# Minibinder variants against a 3-hydroxyacyl-ACP dehydratase

The target was the 3-hydroxyacyl-ACP dehydratase of a Lentimicrobiaceae bacterium, and the sequence used may be one domain of it.

Target sequence: MLPKKIDISELIPQDIPMIMLDKLINHNSISTTSSLTISSDNIFCFNGQFSEVGIIENIAQTAALRSGYEAYIQGKPPAVGFIGSVKKLKIFKQPTINSTIVTKVEVITELMSALVVKGKVFEGENLIAEGDLNIFLQ

Starting design, a 93-residue minibinder: RRRRRRRLVEILRQFLREVEEELDEIRSKGRKNSKAENFLKQLRRVIEAVLKMADDDDDDDDAAAAAAAMRFFANNPERLLRIIKRLVKIPDN

Predicted complex (target, then binder):
Amino acid sequence: MLPKKIDISELIPQDIPMIMLDKLINHNSISTTSSLTISSDNIFCFNGQFSEVGIIENIAQTAALRSGYEAYIQGKPPAVGFIGSVKKLKIFKQPTINSTIVTKVEVITELMSALVVKGKVFEGENLIAEGDLNIFLQ
Amino acid sequence: RRRRRRRLVEILRQFLREVEEELDEIRSKGRKNSKAENFLKQLRRVIEAVLKMADDDDDDDDAAAAAAAMRFFANNPERLLRIIKRLVKIPDN
Repeated sequence: MLPKKIDISELIPQDIPMIMLDKLINHNSISTTSSLTISSDNIFCFNGQFSEVGIIENIAQTAALRSGYEAYIQGKPPAVGFIGSVKKLKIFKQPTINSTIVTKVEVITELMSALVVKGKVFEGENLIAEGDLNIFLQ
Repeated sequence: RRRRRRRLVEILRQFLREVEEELDEIRSKGRKNSKAENFLKQLRRVIEAVLKMADDDDDDDDAAAAAAAMRFFANNPERLLRIIKRLVKIPDN
């Protein structure tokens, strides 16, 4: 359940040009979903396609969005997070500029300041990428 | 194949050194907590994650993804460096 429209800047520490998501789409106890419409000037685009690096960041920032939303509803600033590891990353298709991707992260494990998530990236109903991320929160 | 991967790691480590040099310069000019510093720190962490993925990858399922991520940096050093240089020049409010 999402209350009002929330400015993404309230939920994650990244800003332009590093930010790799536009919207919080959905959040519940086990998952968080974001969307990104890929602009032609996105720093992680090359030859009209969103790169593997951009996809990694999009998943990681969606995980950060989860903890950022949890902090926001408690009246706290978003935690600073960073990628500890990336495992089992599979990219079936690179999205093109002007397309919209929807990314869902599901919590696998949450231990103190560590968060392990499974990320899945969709273009429409097509799964285009997936991977497991270990995120450290400060 | 190992030579290509090693060459990609070398390119990415050199780019990482350039990011760290720009970070040092920002800090020496008293611009800690600037937008430029924050961007460079975040970029460094992405580069480090990619290098770790390549380095920890004794598992074949991550090798292709690591190589593809490293190729992005190898194919784009001038564009990314121009973005970095512009951000370093622009003072924060």

The site on the target combined loops bearing Pro17, Met18, Ile43, Phe44 and Phe46, a helix carrying Val53, and a strand and loop running from Phe82 to Leu89. The binder covered this largely hydrophobic surface with its second and third helices.

All structures were computed, and each effect on binding was judged from a prediction model's assessment of the interface, not measured. A script chose the swaps, all in the binder. Each variant was built on and compared with the best design so far, called the template.

## 1. L43T, F73M and R79K

Together, L43T, F73M and R79K were predicted to be very harmful. Binder Leu43 had rested against target Phe44, whereas the smaller, polar threonine only grazed target Met18. Binder Arg79 had hydrogen-bonded to the target backbone at Asn42 and Cys45, and lysine kept only the Cys45 bond. Binder Met73 still met target Val53, but the pose shifted and the bond from binder Lys52 to target Gly84 disappeared. No single swap could be blamed, and the starting design remained the template.

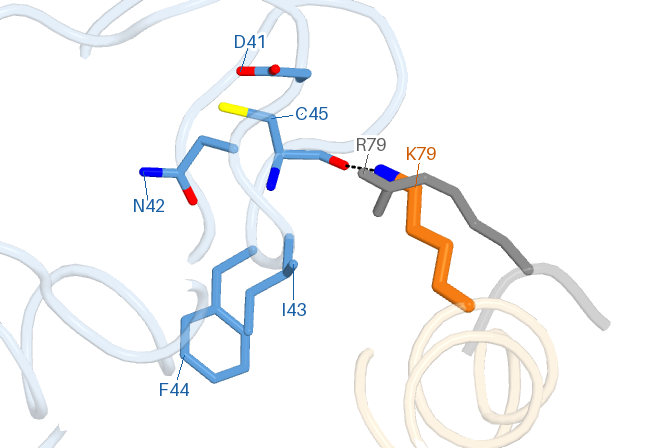
R79K beside target residues Asp41 to Cys45, with the old side chain in gray, the new one in orange and the target's residues in blue. The close-ups each come from a single predicted structure, whose polar contacts are dashed; some don't hold up in repeat predictions, and the text doesn't count them.

## 2. K35V, R45K and R79H

The variant with K35V, R45K and R79H ranked far worse and was dropped. It could not be placed reliably on the target, so its contacts were unknown. In the template, binder Lys35 had brushed target Asp15 and binder Arg45 had leaned on target Phe82. Histidine may have been too short to replace the backbone bonds made by binder Arg79, though that swap was not isolated.

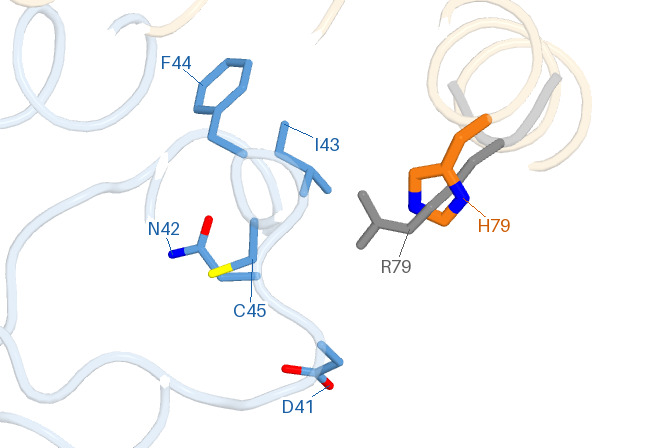
R79H near target Asn42, Ile43 and Cys45, with the variant laid onto the template's pose.

## 3. K35R and A65I

Predicted binding was essentially unchanged by K35R and A65I. Binder Arg35 skimmed target Asp15, as lysine had. Binder Ala65 had touched target Leu89, and the larger isoleucine reached target Ile91 as well. New hydrogen bonds also joined binder Asn38 to the backbone of target Pro13 and binder Gln42 to target Gln14. The contacts did not explain why these gains brought no clear benefit, and neither swap was kept.

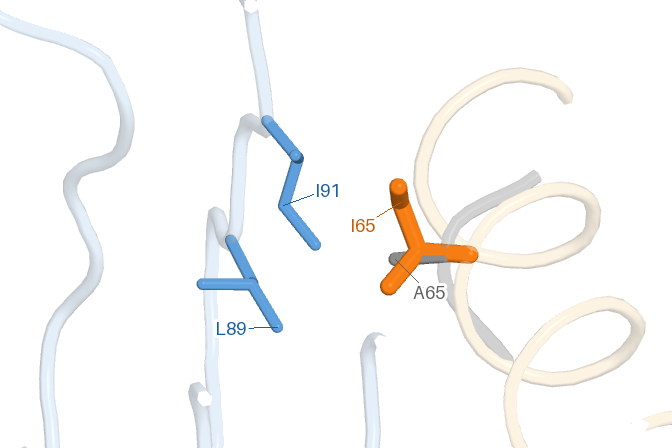
A65I beside target Leu89 and Ile91.

## 4. F39I and K52T

The pair F39I and K52T was predicted to be harmless. The ring of binder Phe39 had spanned target Pro17, Met18 and Ile43, of which isoleucine retained only Pro17. Threonine at binder position 52 gave up the hydrogen bond to the backbone of target Gly84. A new contact between binder Val46 and target Phe44 may have offset these losses. The template stayed as it was.

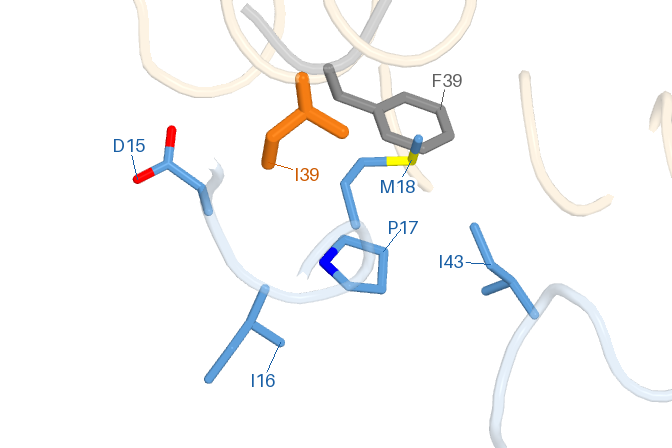
F39I near target Pro17, Met18 and Ile43.

## 5. I11L, R27Q and V46L

With I11L, R27Q and V46L, predicted binding was improved. Binder positions 11 and 27, in the first helix, had no lasting contact with the target before or after. In the second helix, Val46 had touched only target Met18, while leucine also reached target Phe44 and Val53. The longer side chain probably filled this hydrophobic patch better, although indirect help from the other swaps could not be excluded. All three entered the template.

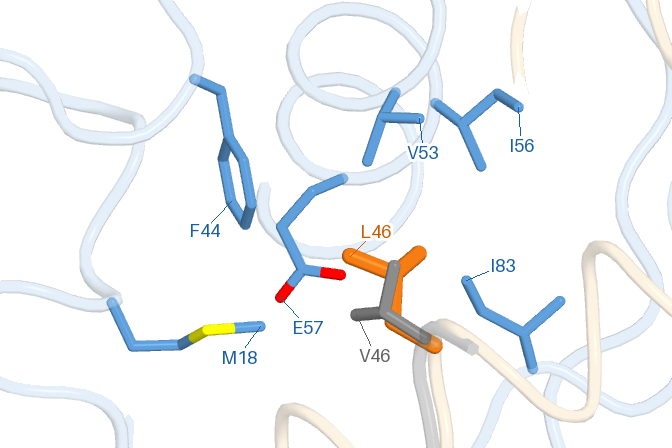
V46L among target Met18, Phe44, Val53, Ile56, Glu57 and Ile83.

## 6. F39L and R79E

Combining F39L with R79E sharply reduced predicted binding. Binder Leu39 kept target Pro17 and Met18 but traded Ile43 for Asp15. Binder Arg79 had hydrogen-bonded to the target backbone at Asn42 and Ile43, whereas glutamate lay against target Phe46. A carboxylate cannot donate hydrogen bonds to backbone carbonyls, which may explain the damage. The binder also moved, gaining some contacts but separating its Leu46 from target Met18. Both swaps were discarded.

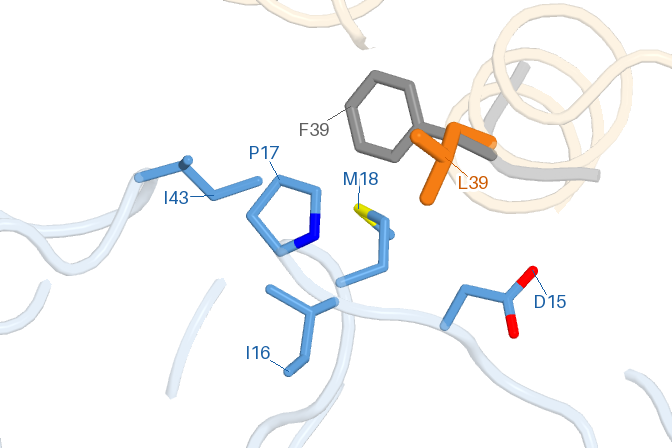
F39L near target Asp15, Pro17, Met18 and Ile43.

## 7. G30P and A65I

G30P with A65I was predicted to be helpful. Binder Ile65 again extended the alanine's contact with target Leu89 to Ile91. The hydrogen bonds from binder Asn38 and Gln42 seen in variant 3 reappeared, and binder Met53 reached target Ile56. Binder position 30 lay in a loop and made no steady target contact as either residue.

Because A65I had brought no clear gain alongside K35R on the earlier template, it could not take the credit alone. Proline may have stiffened the loop, or the isoleucine may have worked better with binder Leu46 present. This variant became the template.

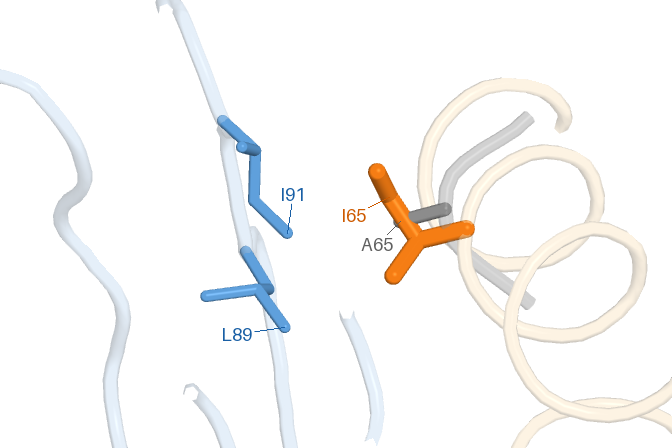
A65I with target Leu89 and Ile91.

## 8. Q42H, K52R and D61E

A variant carrying Q42H, K52R and D61E ranked about level with the template. Binder His42 lost the glutamine's hydrogen bond to target Gln14 but stayed against target Gln14 and Met18 and added Pro13. Binder Arg52 bonded to the target backbone at Ile83 as well as Gly84, and binder Glu61 came just within reach of target Lys90. Binder Asp62 and Arg79 lost some backbone bonding, so gains and losses may have cancelled. Nothing was carried forward.

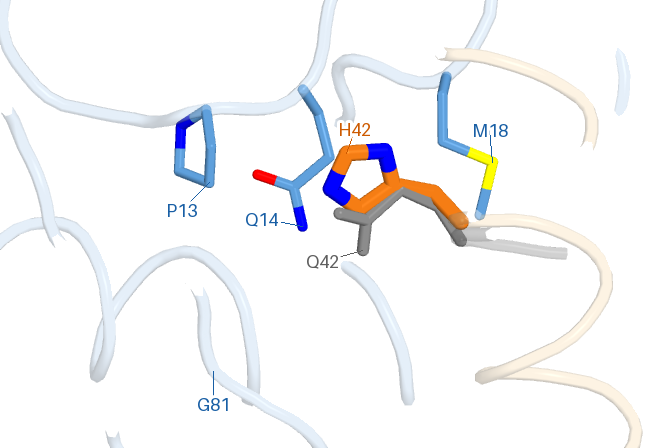
Q42H beside target Pro13, Gln14, Met18 and Gly81.

## 9. R45M, F73M and L87R

Predicted binding was greatly reduced by R45M, F73M and L87R, and they were not kept. The methionines preserved the old contacts with target Phe82 and Val53, respectively. Binder Arg87 stayed on target Pro17 and added a salt bridge and a backbone hydrogen bond with target Asp41. However, binder Asn75 and Asn76 came away from target Phe46, and binder Met53 moved from target Ile56 to Leu89. The new polar contacts perhaps could not make up for disturbed packing, including the loss of the ring at binder position 73.

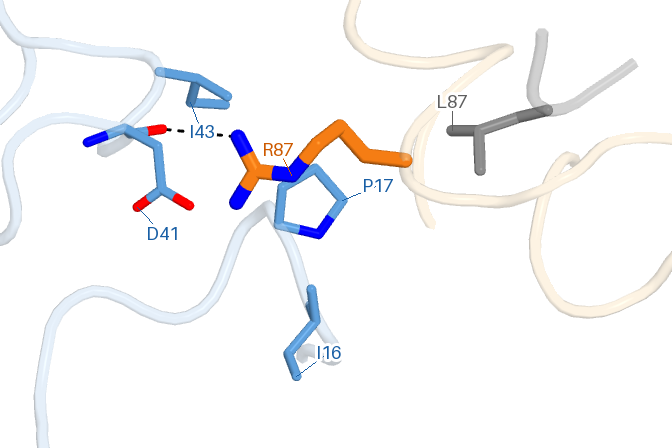
L87R near target Pro17, Asp41 and Ile43, with the old binder laid onto the new pose.

## 10. Q42H and R45I

Q42H and R45I were predicted to be harmless together. Binder His42 again exchanged its hydrogen bond for contact with target Pro13. Binder Ile45 touched target Ile83 in addition to Phe82, suggesting that a nonpolar side chain could do the arginine's job. Binder Asn38 gained contacts with target Gln14 and Asp15, while binder Arg79 lost its bonds to target Ile43 and Cys45. The template was retained.

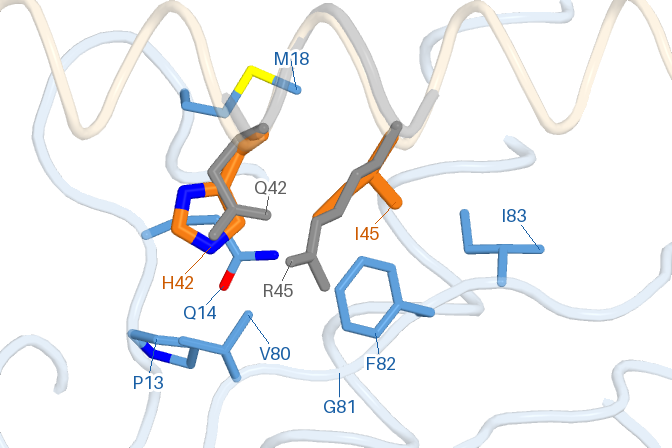
Q42H and R45I near target Pro13, Gln14, Met18, Phe82 and Ile83.

## 11. L43E and L80F

With L43E and L80F, the design ranked far worse and was set aside. No dependable binding pose emerged. Binder Leu43 and Leu80 had only grazed target Met18 and Ile43, respectively, so their contacts did not explain so large an effect. The leucines may instead have supported the binder's own helical packing, where a charge or a bulky ring would fit poorly.

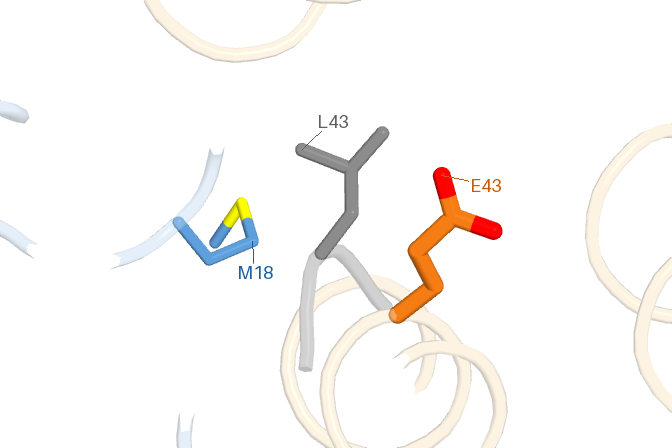
L43E beside target Met18.

## 12. D62W and F73I

The swaps D62W and F73I were predicted to be strongly harmful. Binder Asp62 had lain against target Lys87 and hydrogen-bonded to the target backbone at Lys88 and Leu89, while binder Phe73 had covered target Val53. Neither replacement held any steady contact with the target. Tryptophan cannot accept hydrogen bonds from backbone amides as aspartate does, and isoleucine has less reach than phenylalanine, so either loss could have mattered. The template did not change.

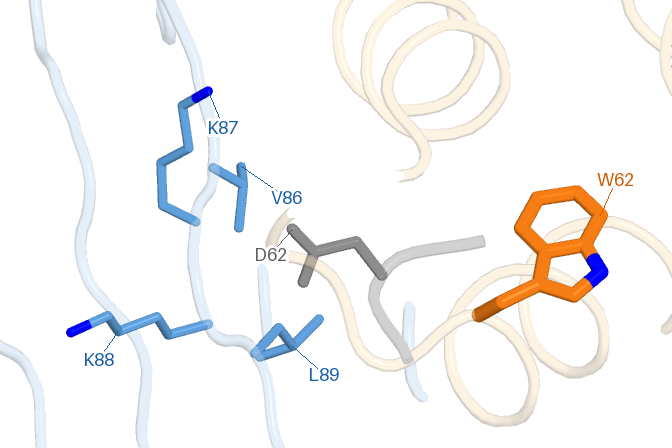
D62W beside target Val86, Lys87, Lys88 and Leu89.

## 13. K35R, Q42H and K52R

K35R, Q42H and K52R left predicted binding about the same. Binder position 35 lost its faint touch on target Asp15. As in variant 8, binder His42 reached target Pro13 and binder Arg52 added a bond to the backbone of target Ile83. Meanwhile, binder Asp62 and Arg79 lost their bonds to target Leu89 and Ile43, respectively. The exchange again appeared even, and the swaps were not adopted.

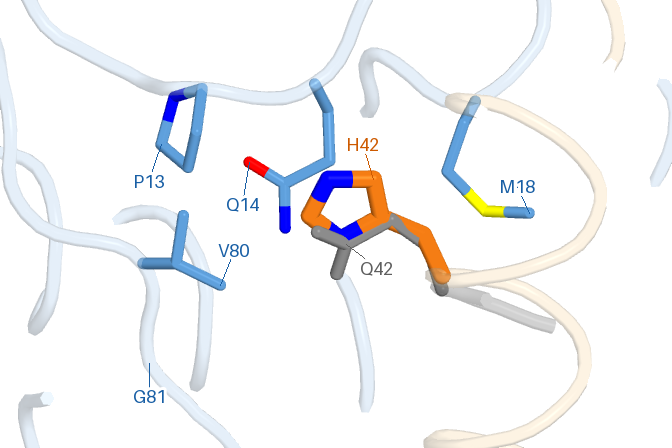
Q42H near target Pro13, Gln14, Met18, Val80 and Gly81.

## 14. R45G, M53H and F73L

The combination of R45G, M53H and F73L ranked far worse. Glycine removed the binder side chain that had covered target Phe82 and may also have loosened the second helix. Binder His53 stayed on target Val86 and bonded to its backbone, but lost the methionine's contact with target Ile56. Binder Leu73 still touched target Val53. The hydrogen bonds from binder Asn38 and Gln42 vanished too, suggesting a wider disturbance. None of the swaps was kept.

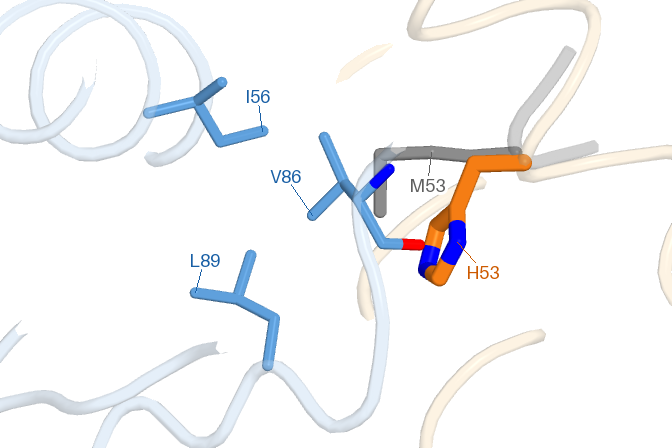
M53H among target Ile56, Val86 and Leu89.

## 15. L43Q, D59E and L80Q

Predicted binding was severely reduced with L43Q, D59E and L80Q, and the variant was dropped. Its position on the target was too uncertain to read contacts from. Binder Asp59, in a loop, had made no steady target contact, and the two leucines had made only glancing ones. As in variant 11, replacing both leucines may have weakened the binder's hydrophobic core.

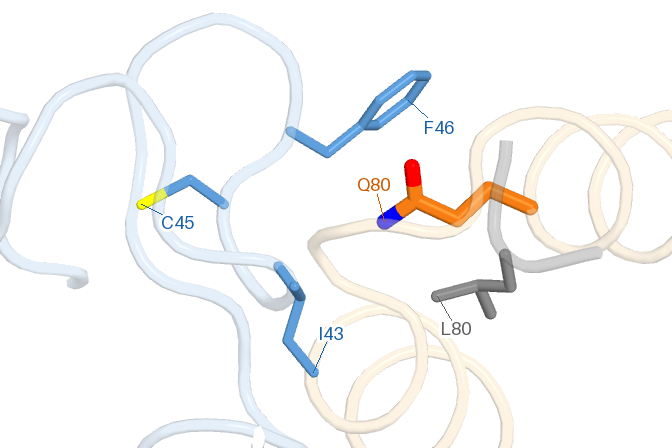
L80Q near target Ile43, Cys45 and Phe46, with the variant laid onto the template's pose.

## 16. R5L, R45I and K52R

The set R5L, R45I and K52R was predicted to be harmless. Binder position 5 stayed out of the interface. Binder Ile45 and Arg52 kept their old target partners and both added target Ile83, through packing and a backbone hydrogen bond, respectively. Other contacts rearranged, and losses such as the bond from binder Asp62 to target Leu89 may have balanced the gains. The template was kept.

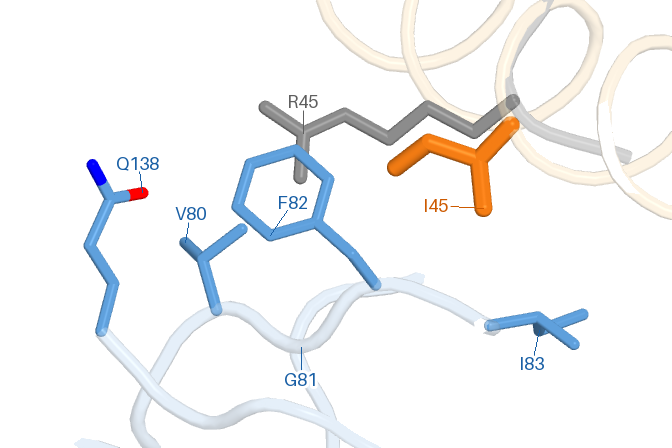
R45I near target Phe82, Ile83 and Gln138.

## The best design

Variant 7 was the best overall, carrying I11L, R27Q, G30P, V46L and A65I. It ranked better than the starting design, and its interface was predicted with confidence.

Final sequence: RRRRRRRLVELLRQFLREVEEELDEIQSKPRKNSKAENFLKQLRRLIEAVLKMADDDDDDDDAAIAAAAMRFFANNPERLLRIIKRLVKIPDN

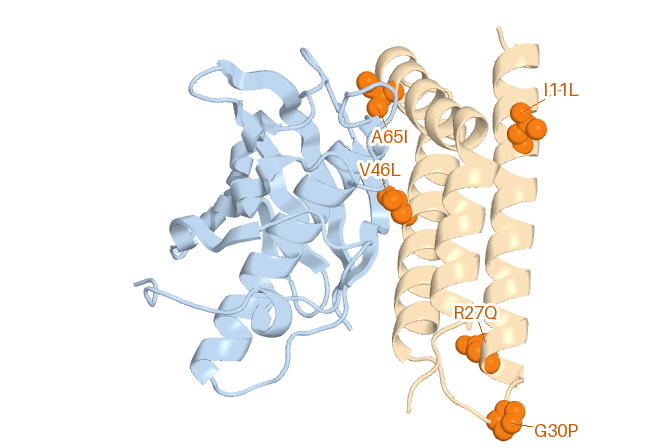
The whole final complex, with the target in pale blue, the binder in pale orange and the side chains that differ from the start as orange spheres.

## What the predictions favored

The predictions favored hydrophobic side chains with enough reach: binder Leu46 against target Met18, Phe44 and Val53, and, less certainly, binder Ile65 against target Leu89 and Ile91. Binder Phe72, never varied, lay across target Phe44, Phe46 and Val53. Beside it, binder Phe73 appeared worth keeping, since every variant with a non-aromatic replacement ranked far worse.

They also favored polar side chains matched to the target's backbone, with binder Arg79 at the target loop from Asn42 to Cys45 and binder Asp62 at target Lys88 and Leu89. Other binder positions were more permissive, accepting histidine at 42, isoleucine at 39 or 45, and threonine or arginine at 52 without clear gain.

Disfavored designs replaced binder Arg79, Asp62 or Phe73, or disturbed the probable core residues Leu43 and Leu80, though every such swap came with others. Added polar contacts did not by themselves ensure a better rank. The predictions favored fuller hydrophobic packing with the backbone bonds of binder Asp62 and Arg79 left in place.